The starting design is a 90-residue helical minibinder set against a polymerase nucleotidyl transferase domain-containing protein from Natrialbaceae. Its second helix supplies most of the interface, lying across the target's strands and the loops and helices beside them, while its first helix meets one edge of the site.

Target sequence: MRDTAPHGAAGSGPGTGGDADAADAFAERVRAEHGDAIRDLVVFGDAVRGDRDVHAEAEVLIVLEEEDEERERQLEALAETVGAEYGVVFSPYVLPADRVEKREEHPLLQRAFAEGRSYV

Starting binder sequence: LSPHGIRALQRFAEEYVRNMAVLARENDQAMENEAASLRRRGREAGLSEEEIDRRVETLERDYKEDFEEFKRSRRSAFDKRFAALAEKLA

Predicted starting complex, target first:
């Protein structure tokens, strides 16, 4: 089985951490494959704090414009694929925007918006 | 797998269990707080108790369903991280 050549994208400078690289890669693929369906993509948890556990965990809140179970499954599968490439374990949480807007005290949302970094 | 490795895996799992218990408690408290707020605002707006009850039921169902998905995602991540740690320590 033949390996594919690595991507030759002109990139940010050296020194970007592995967790930050994984989040950037995931966000780029989400934009490419799901574009206008995504209102927000927020990475938080270990990825933001820079923890050095084996296979660092990155929690990701993905806010859809509309509820869509098929897209949710696709986003979860994409997170697994990108995570495997970068040695990061994603924990994706996919919610439609109207549910996010009605959840002022939801602990996941409070953590995401207080601590997270938006990629959209 | 050495005795040090076994104990490290145990601590990893114990921390996961403790963290999930905390998150479950926080989710329940947030749900209760938002239900109480919804009831208060509904009464101030003049909604019937029946309409308020229906809205609270929807809120509580959504909180529980969202938290079940949250638990599944965190358990999947835990399983992967536990397996990776066991491999590293082997």
């Amino acid at each position: 089985m033949r390996d594919t050549a690595p991507h030759g994208a002109a990139g940010s400078g050296p020194g970007t951490g592995g967790d930050a690289d994984a989040a950037d890669a995931f966000a780029e693929r989400v934009r490419a494959e799901h574009g206008d369906a995504i209102r927000d993509l927020v990475v938080f948890g270990d990825a933001v704090r820079g923890d050095r556990d084996v296979h660092a965990e990155a929690e990701v809140l993905i806010v859809l414009e509309e509820e869509d179970e098929e897209r949710e499954r696709q986003l979860e599968a994409l997170a697994e694929t990108v995570g495997a490439e970068y040695g990061v374990v994603f924990s994706p949480y996919v919610l439609p925007a109207d549910r996010v807007e009605k959840r002022e005290e939801h602990p996941l949302l409070q953590r995401a918006f207080a601590e997270g970094r938006s990629y959209v | 797998l050495s005795p040090h490795g076994i104990r490290a895996l145990q601590r990893f799992a114990e921390e996961y269990v403790r963290n999930m218990a905390v998150l479950a408690r926080e989710n329940d408290q947030a749900m209760e707080n938002e239900a109480a707020s919804l009831r208060r605002r509904g009464r101030e707006a003049g909604l019937s108790e029946e309409e308020i009850d229906r809205r609270v039921e929807t809120l509580e169902r959504d909180y529980k369903e969202d938290f079940e998905e949250f638990k599944r995602s965190r358990r999947s991540a835990f399983d992967k991280r536990f397996a990776a740690l066991a491999e590293k320590l082997a």

At one end of the interface, binder residues Asp62, Tyr63 and Asp66 face the target's Arg99, Arg103 and His106. In the middle, binder Phe70 and Ser73 rest on target Tyr93. Further along, binder Arg74, Lys80 and Arg81 pair with acidic target side chains, and binder Leu85 sits against target Val54. Every structure and outcome described here is computed, and none comes from a binding experiment. Each candidate is compared with the baseline, meaning the best design up to that point.

The first candidate carries D62E in the second helix, where the original aspartate forms a salt bridge with target Arg103. In the computational screen, this replacement is predicted to strengthen binding. Glu62 keeps the salt bridge and also lies against target Arg99. The charge is the same, so the gain probably comes from the extra methylene group, which lets the side chain reach more of the target surface. D62E is carried forward into the baseline.

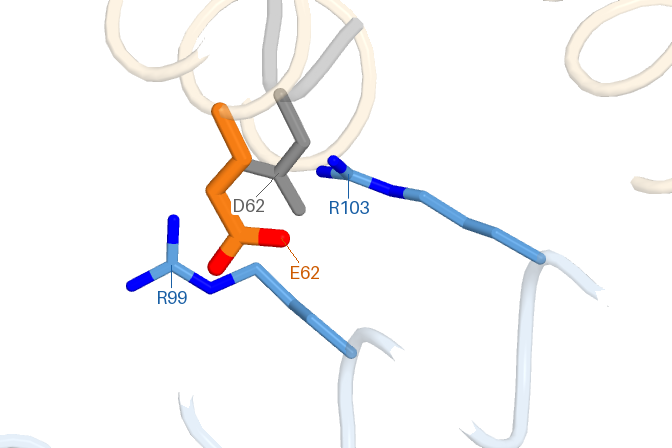
D62E beside target Arg99 and Arg103, with the old side chain in gray, the new one in orange and the target's residues in blue. Throughout, dashed lines are the polar contacts of just the one model drawn; only those that persist from model to model count as bonds in the text.

R74V replaces a second-helix arginine that forms a salt bridge with target Glu59 and both hydrogen-bonds to and leans on target Tyr93. The model says this greatly weakens the interface. It no longer places the binder reliably, so no contacts can be assigned to Val74. A short, uncharged side chain presumably cannot stand in for arginine's reach to the acidic strand residue, and valine is also less suited to a helix. Arg74 stays.

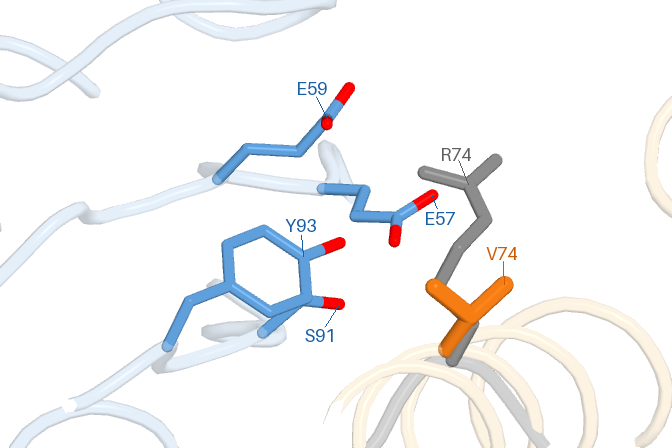
R74V overlaid on the baseline's pose, with target Glu57, Glu59, Ser91 and Tyr93.

Near the end of the second helix, A84T alters an alanine that touches target His55. Bearing this replacement, the binder is expected to bind with about the same strength. Thr84 touches the same histidine, which suggests that this spot beside a target loop has room for a slightly larger group but offers it nothing extra. The baseline keeps Ala84.

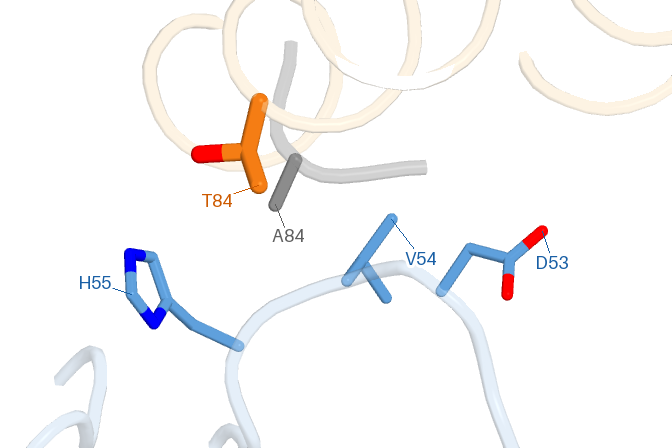
A84T next to target Asp53, Val54 and His55.

A77T makes the same exchange two turns earlier, where the binder's alanine sits against target Glu57. The screen predicts much weaker binding, and the candidate has no dependable bound arrangement. Ala77 faces the target's strands, and a likely explanation is that the helix lies too close to them to accept a branched side chain. The replacement is dropped.

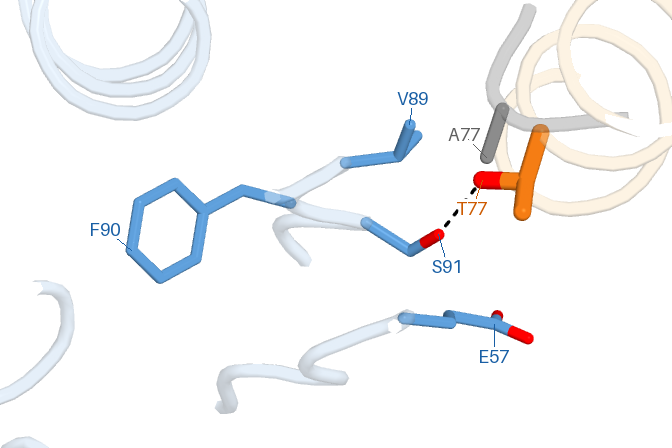
A77T with target Glu57, Val89, Phe90 and Ser91.

S73D changes a second-helix serine that hydrogen-bonds to the backbone of target Pro92 and rests on target Tyr93. According to the model, the interface becomes far weaker, and the binder's position on the target is uncertain. A serine hydroxyl can donate a hydrogen bond to a backbone carbonyl, whereas a charged aspartate cannot. Its carboxylate would probably also be costly to bury in so close a contact. Ser73 is retained.

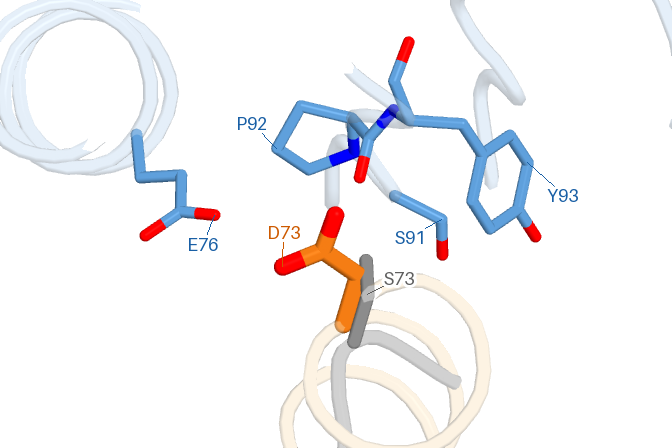
S73D superimposed on the baseline's pose, with target Glu76, Ser91, Pro92 and Tyr93.

A21P falls in the binder's first helix, at an alanine with no consistent target contact. With proline here, the binder is predicted to bind far less strongly, and no well-defined complex emerges. Interface contacts do not explain this result. Proline lacks the backbone amide hydrogen that a helix needs, so it may bend or break the first helix and disturb the fold that supports the binding face. Ala21 remains.

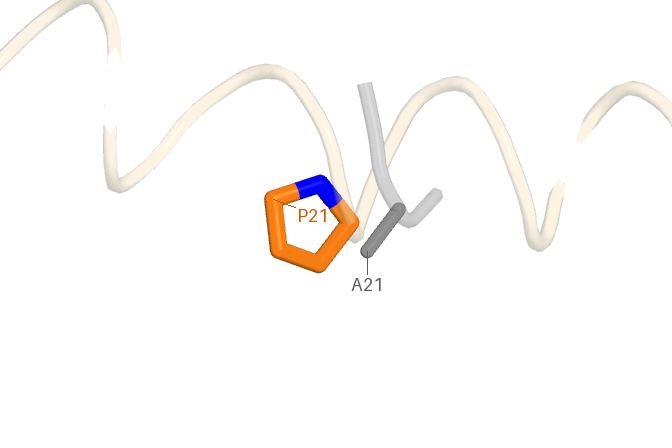
A21P in the binder, with no target residue near enough to be drawn.

S73F returns to the binder serine that contacts target Tyr93 and the backbone of Pro92, this time with an aromatic ring. In the screen, the replacement is predicted to weaken binding sharply, leaving no trustworthy placement from which to read contacts. Phenylalanine removes the hydroxyl and adds considerable bulk. Together with the aspartate result, this suggests that the position needs a small side chain able to donate a hydrogen bond. The baseline is unchanged.

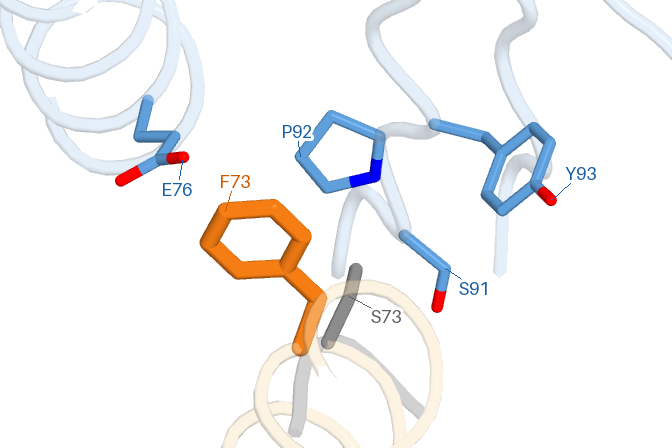
S73F among target Glu76, Ser91, Pro92 and Tyr93.

Y63T replaces a second-helix tyrosine that lies against target Arg103 and His106. The model indicates a weaker interface. Thr63 still touches Arg103 but no longer reaches His106. Elsewhere, target Arg103 trades its salt bridge with binder Glu62 for one with binder Glu34, and binder Arg74 loses its hydrogen bond to target Tyr93. Threonine probably fills the space beside this target loop less well than a flat ring does, and it is not carried forward.

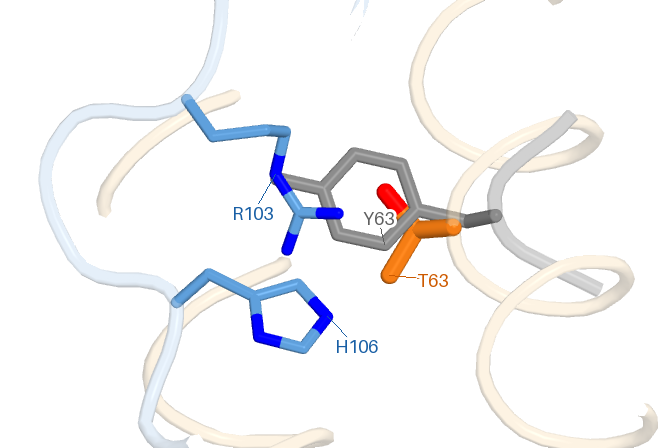
Y63T facing target Arg103 and His106.

A77Q puts a longer, polar side chain in place of the binder alanine that meets target Glu57. Carrying glutamine, the binder is expected to bind much less strongly, and the model cannot settle on how it docks. Glutamine is comfortable in helices, so poor helix formation is unlikely to account for both this result and that of threonine. Lack of room fits both, and Ala77 stays.

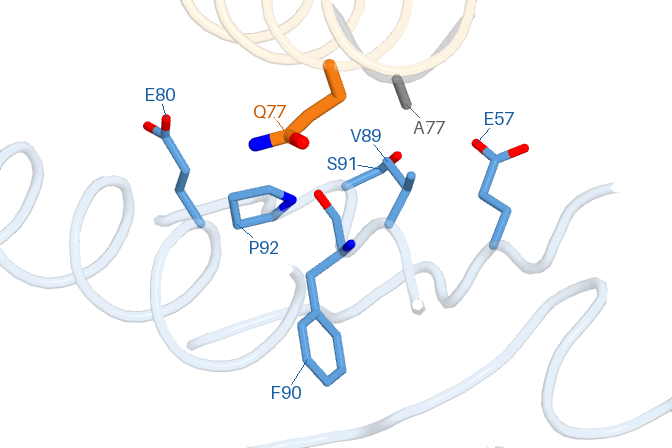
A77Q with target Glu57, Glu80 and the stretch from Val89 to Pro92.

In the first helix, A30Y enlarges an alanine that only grazes target His106 and Pro107 in the current baseline. The screen predicts a large loss of binding, with no reliable placement of the binder. Light contact does not necessarily mean that there is a cavity to fill, and the tyrosine ring may run into this stretch of the target. The candidate is set aside.

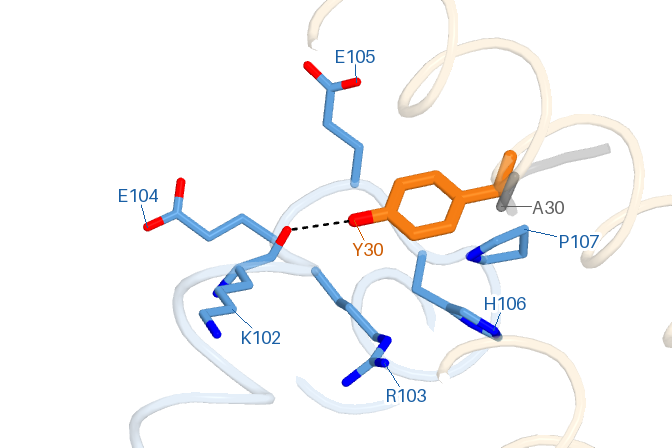
A30Y alongside the target segment from Lys102 to Pro107.

A30W tries tryptophan at the same binder alanine, on the fringe of target His106 and Pro107. The modelled interface is far weaker, and again the bound arrangement is unresolved. Two large aromatic residues now give the same result, which points to limited space where the first helix approaches the target, although neither says how a medium-sized residue would fare. The baseline keeps Ala30.

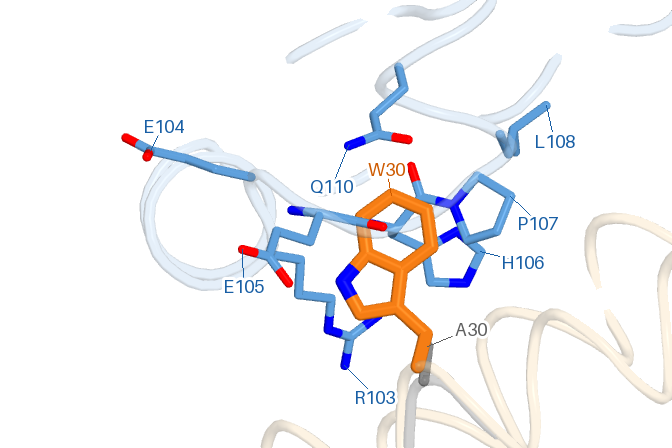
A30W overlaid on the baseline's pose, with target Arg103 through Leu108 and Gln110.

E69K reverses the charge of a second-helix glutamate that sits close to target Glu72. Bearing this replacement, the binder is predicted to bind much more strongly. Lys69 forms a salt bridge with Glu72, and turning a repulsion into an attraction is the likely source of the gain. Other contacts shift too: binder Ala30 meets target Glu105, binder Glu62 pairs with target Arg99, and binder Phe70 reaches target Leu95, while binder Lys80 loses its salt bridge to target Glu80. The baseline becomes D62E+E69K.

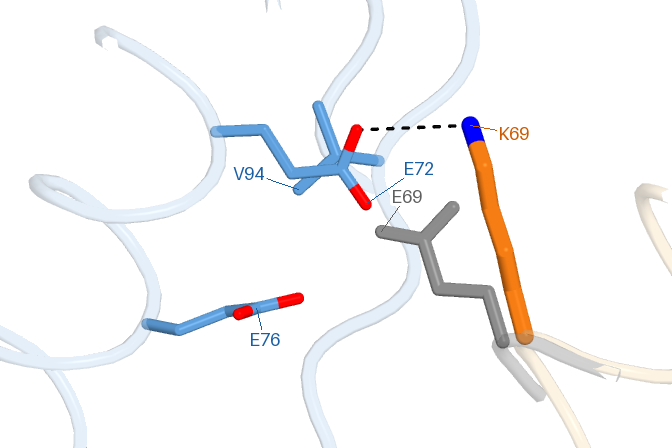
E69K near target Glu72, Glu76 and Val94.

Y63H puts a smaller ring in place of the binder tyrosine that rests on target Arg103 and His106. The model says the interface is about as strong as before. His63 touches only Arg103, but target His106 gains a hydrogen bond from binder Asn27. Binder Glu34 also pairs with Arg103, while first-helix contacts with target Glu104 and Glu105 are lost. Histidine and threonine both give up the direct His106 contact, so histidine's better showing may reflect its flat ring or the compensating contacts nearby. With no clear gain, Tyr63 stays.

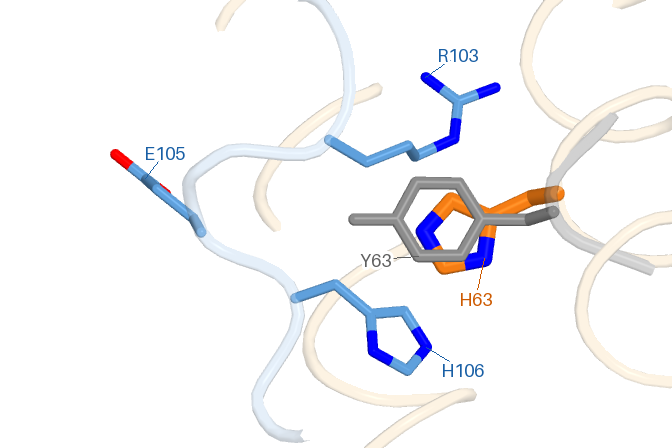
Y63H beside target Arg103, Glu105 and His106.

F70Y adds a hydroxyl to a second-helix phenylalanine that nestles among target Tyr93, Leu95, His106 and Leu108. In the screen, this is predicted to strengthen binding. Tyr70 stays against Tyr93 and Leu108 and makes a hydrogen bond to target Glu59. Binder Asp66 gains a salt bridge with target Arg103, and the first helix exchanges contacts with target Glu104 and Glu105 for contacts with His106. Tyrosine seems to suit a hydrophobic patch with a carboxylate at its rim, since it can engage both. The baseline becomes D62E+E69K+F70Y.

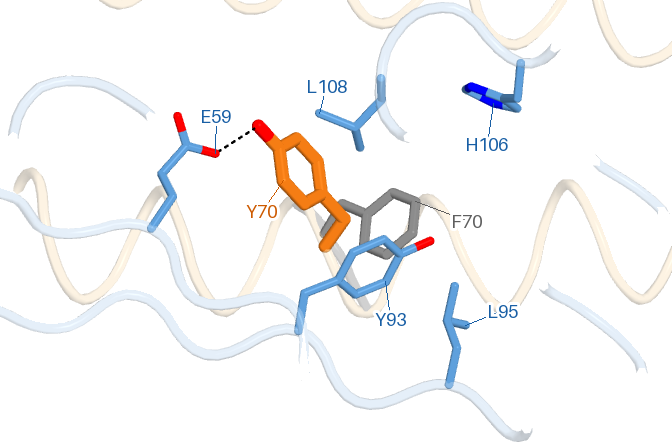
F70Y among target Glu59, Tyr93, Leu95, His106 and Leu108.

Y70Q exchanges that binder tyrosine, with its bond to target Glu59 and its contacts with Tyr93 and Leu108, for a flexible amide. The model reports a weaker interface. Gln70 retains only the Tyr93 contact. Nearby, binder Ser73 loses a backbone hydrogen bond to target Ser91, and binder Arg74 loses a salt bridge to target Glu57. A polar group alone appears insufficient, probably because the ring both covers the hydrophobic surface and holds the hydroxyl in position. Tyr70 is kept.

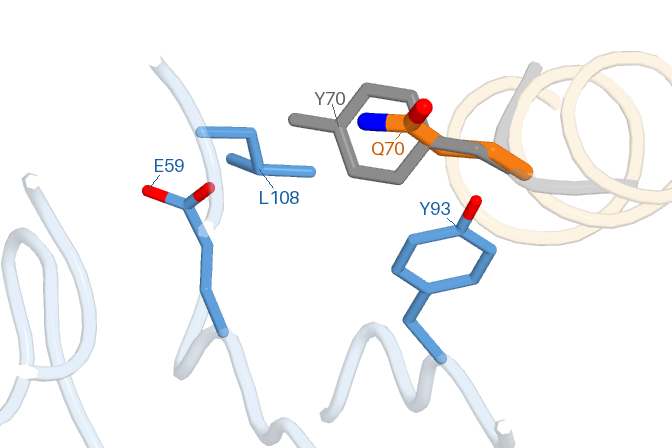
Y70Q with target Glu59, Tyr93 and Leu108.

E62K reverses the charge of binder Glu62, which in this baseline lies against target Arg99 and forms a salt bridge with target Lys102. With lysine here, the binder is expected to bind about as strongly as before. Lys62 still touches Arg99, despite their like charges, and finds a new partner in target Glu67. Some contacts elsewhere lapse, including that of binder Tyr63 with target His106. The target offers both charges here, so side-chain length may matter more than sign. Glu62 remains.

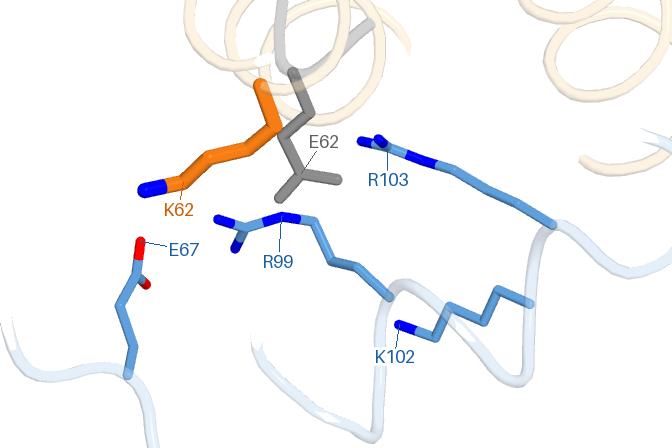
E62K amid target Glu67, Arg99, Lys102 and Arg103.

The best design of the series is D62E+E69K+F70Y. It is predicted to bind far better than the starting design, and its interface is modelled with confidence.

Final binder sequence: LSPHGIRALQRFAEEYVRNMAVLARENDQAMENEAASLRRRGREAGLSEEEIDRRVETLEREYKEDFEKYKRSRRSAFDKRFAALAEKLA

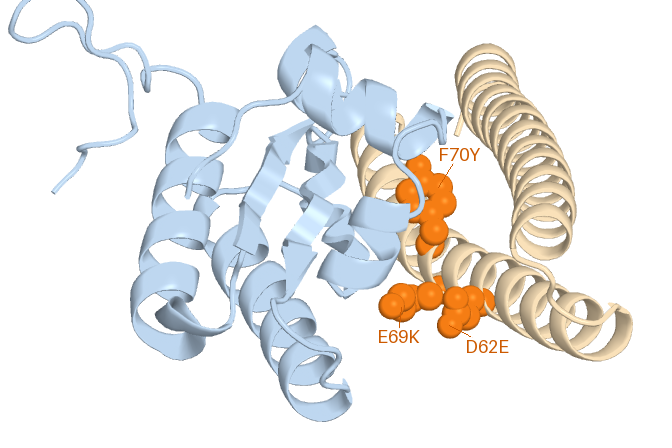
The whole final complex, with the target in pale blue, the binder in pale orange and the side chains that differ from the start as orange spheres.

Against this target, the predictions favor a helix that lies close along the strands, with small residues at the apparent tight spots: binder Ser73, which hydrogen-bonds to target Ser91 and the backbone of Pro92, and binder Ala77 against target Glu57. Around these, they favor positive side chains facing the target's acids, especially binder Lys69 opposite Glu72 and binder Arg74 opposite Glu57 and Glu59. Binder Asp66, Lys80 and Arg81 also form salt bridges in the final model, though no candidate tests them.

Binder position 70 does best with tyrosine, whose ring covers target Tyr93 and Leu108 while its hydroxyl can reach Glu59. Position 63 prefers a ring, either tyrosine or histidine. Position 62 accepts a long side chain of either charge, and position 84 tolerates threonine. The predictions disfavor an acid at binder position 69, larger residues at 73 or 77, bulky aromatics at 30, a short hydrophobic residue at 74, loss of the ring at 63 or 70, and proline within the first helix.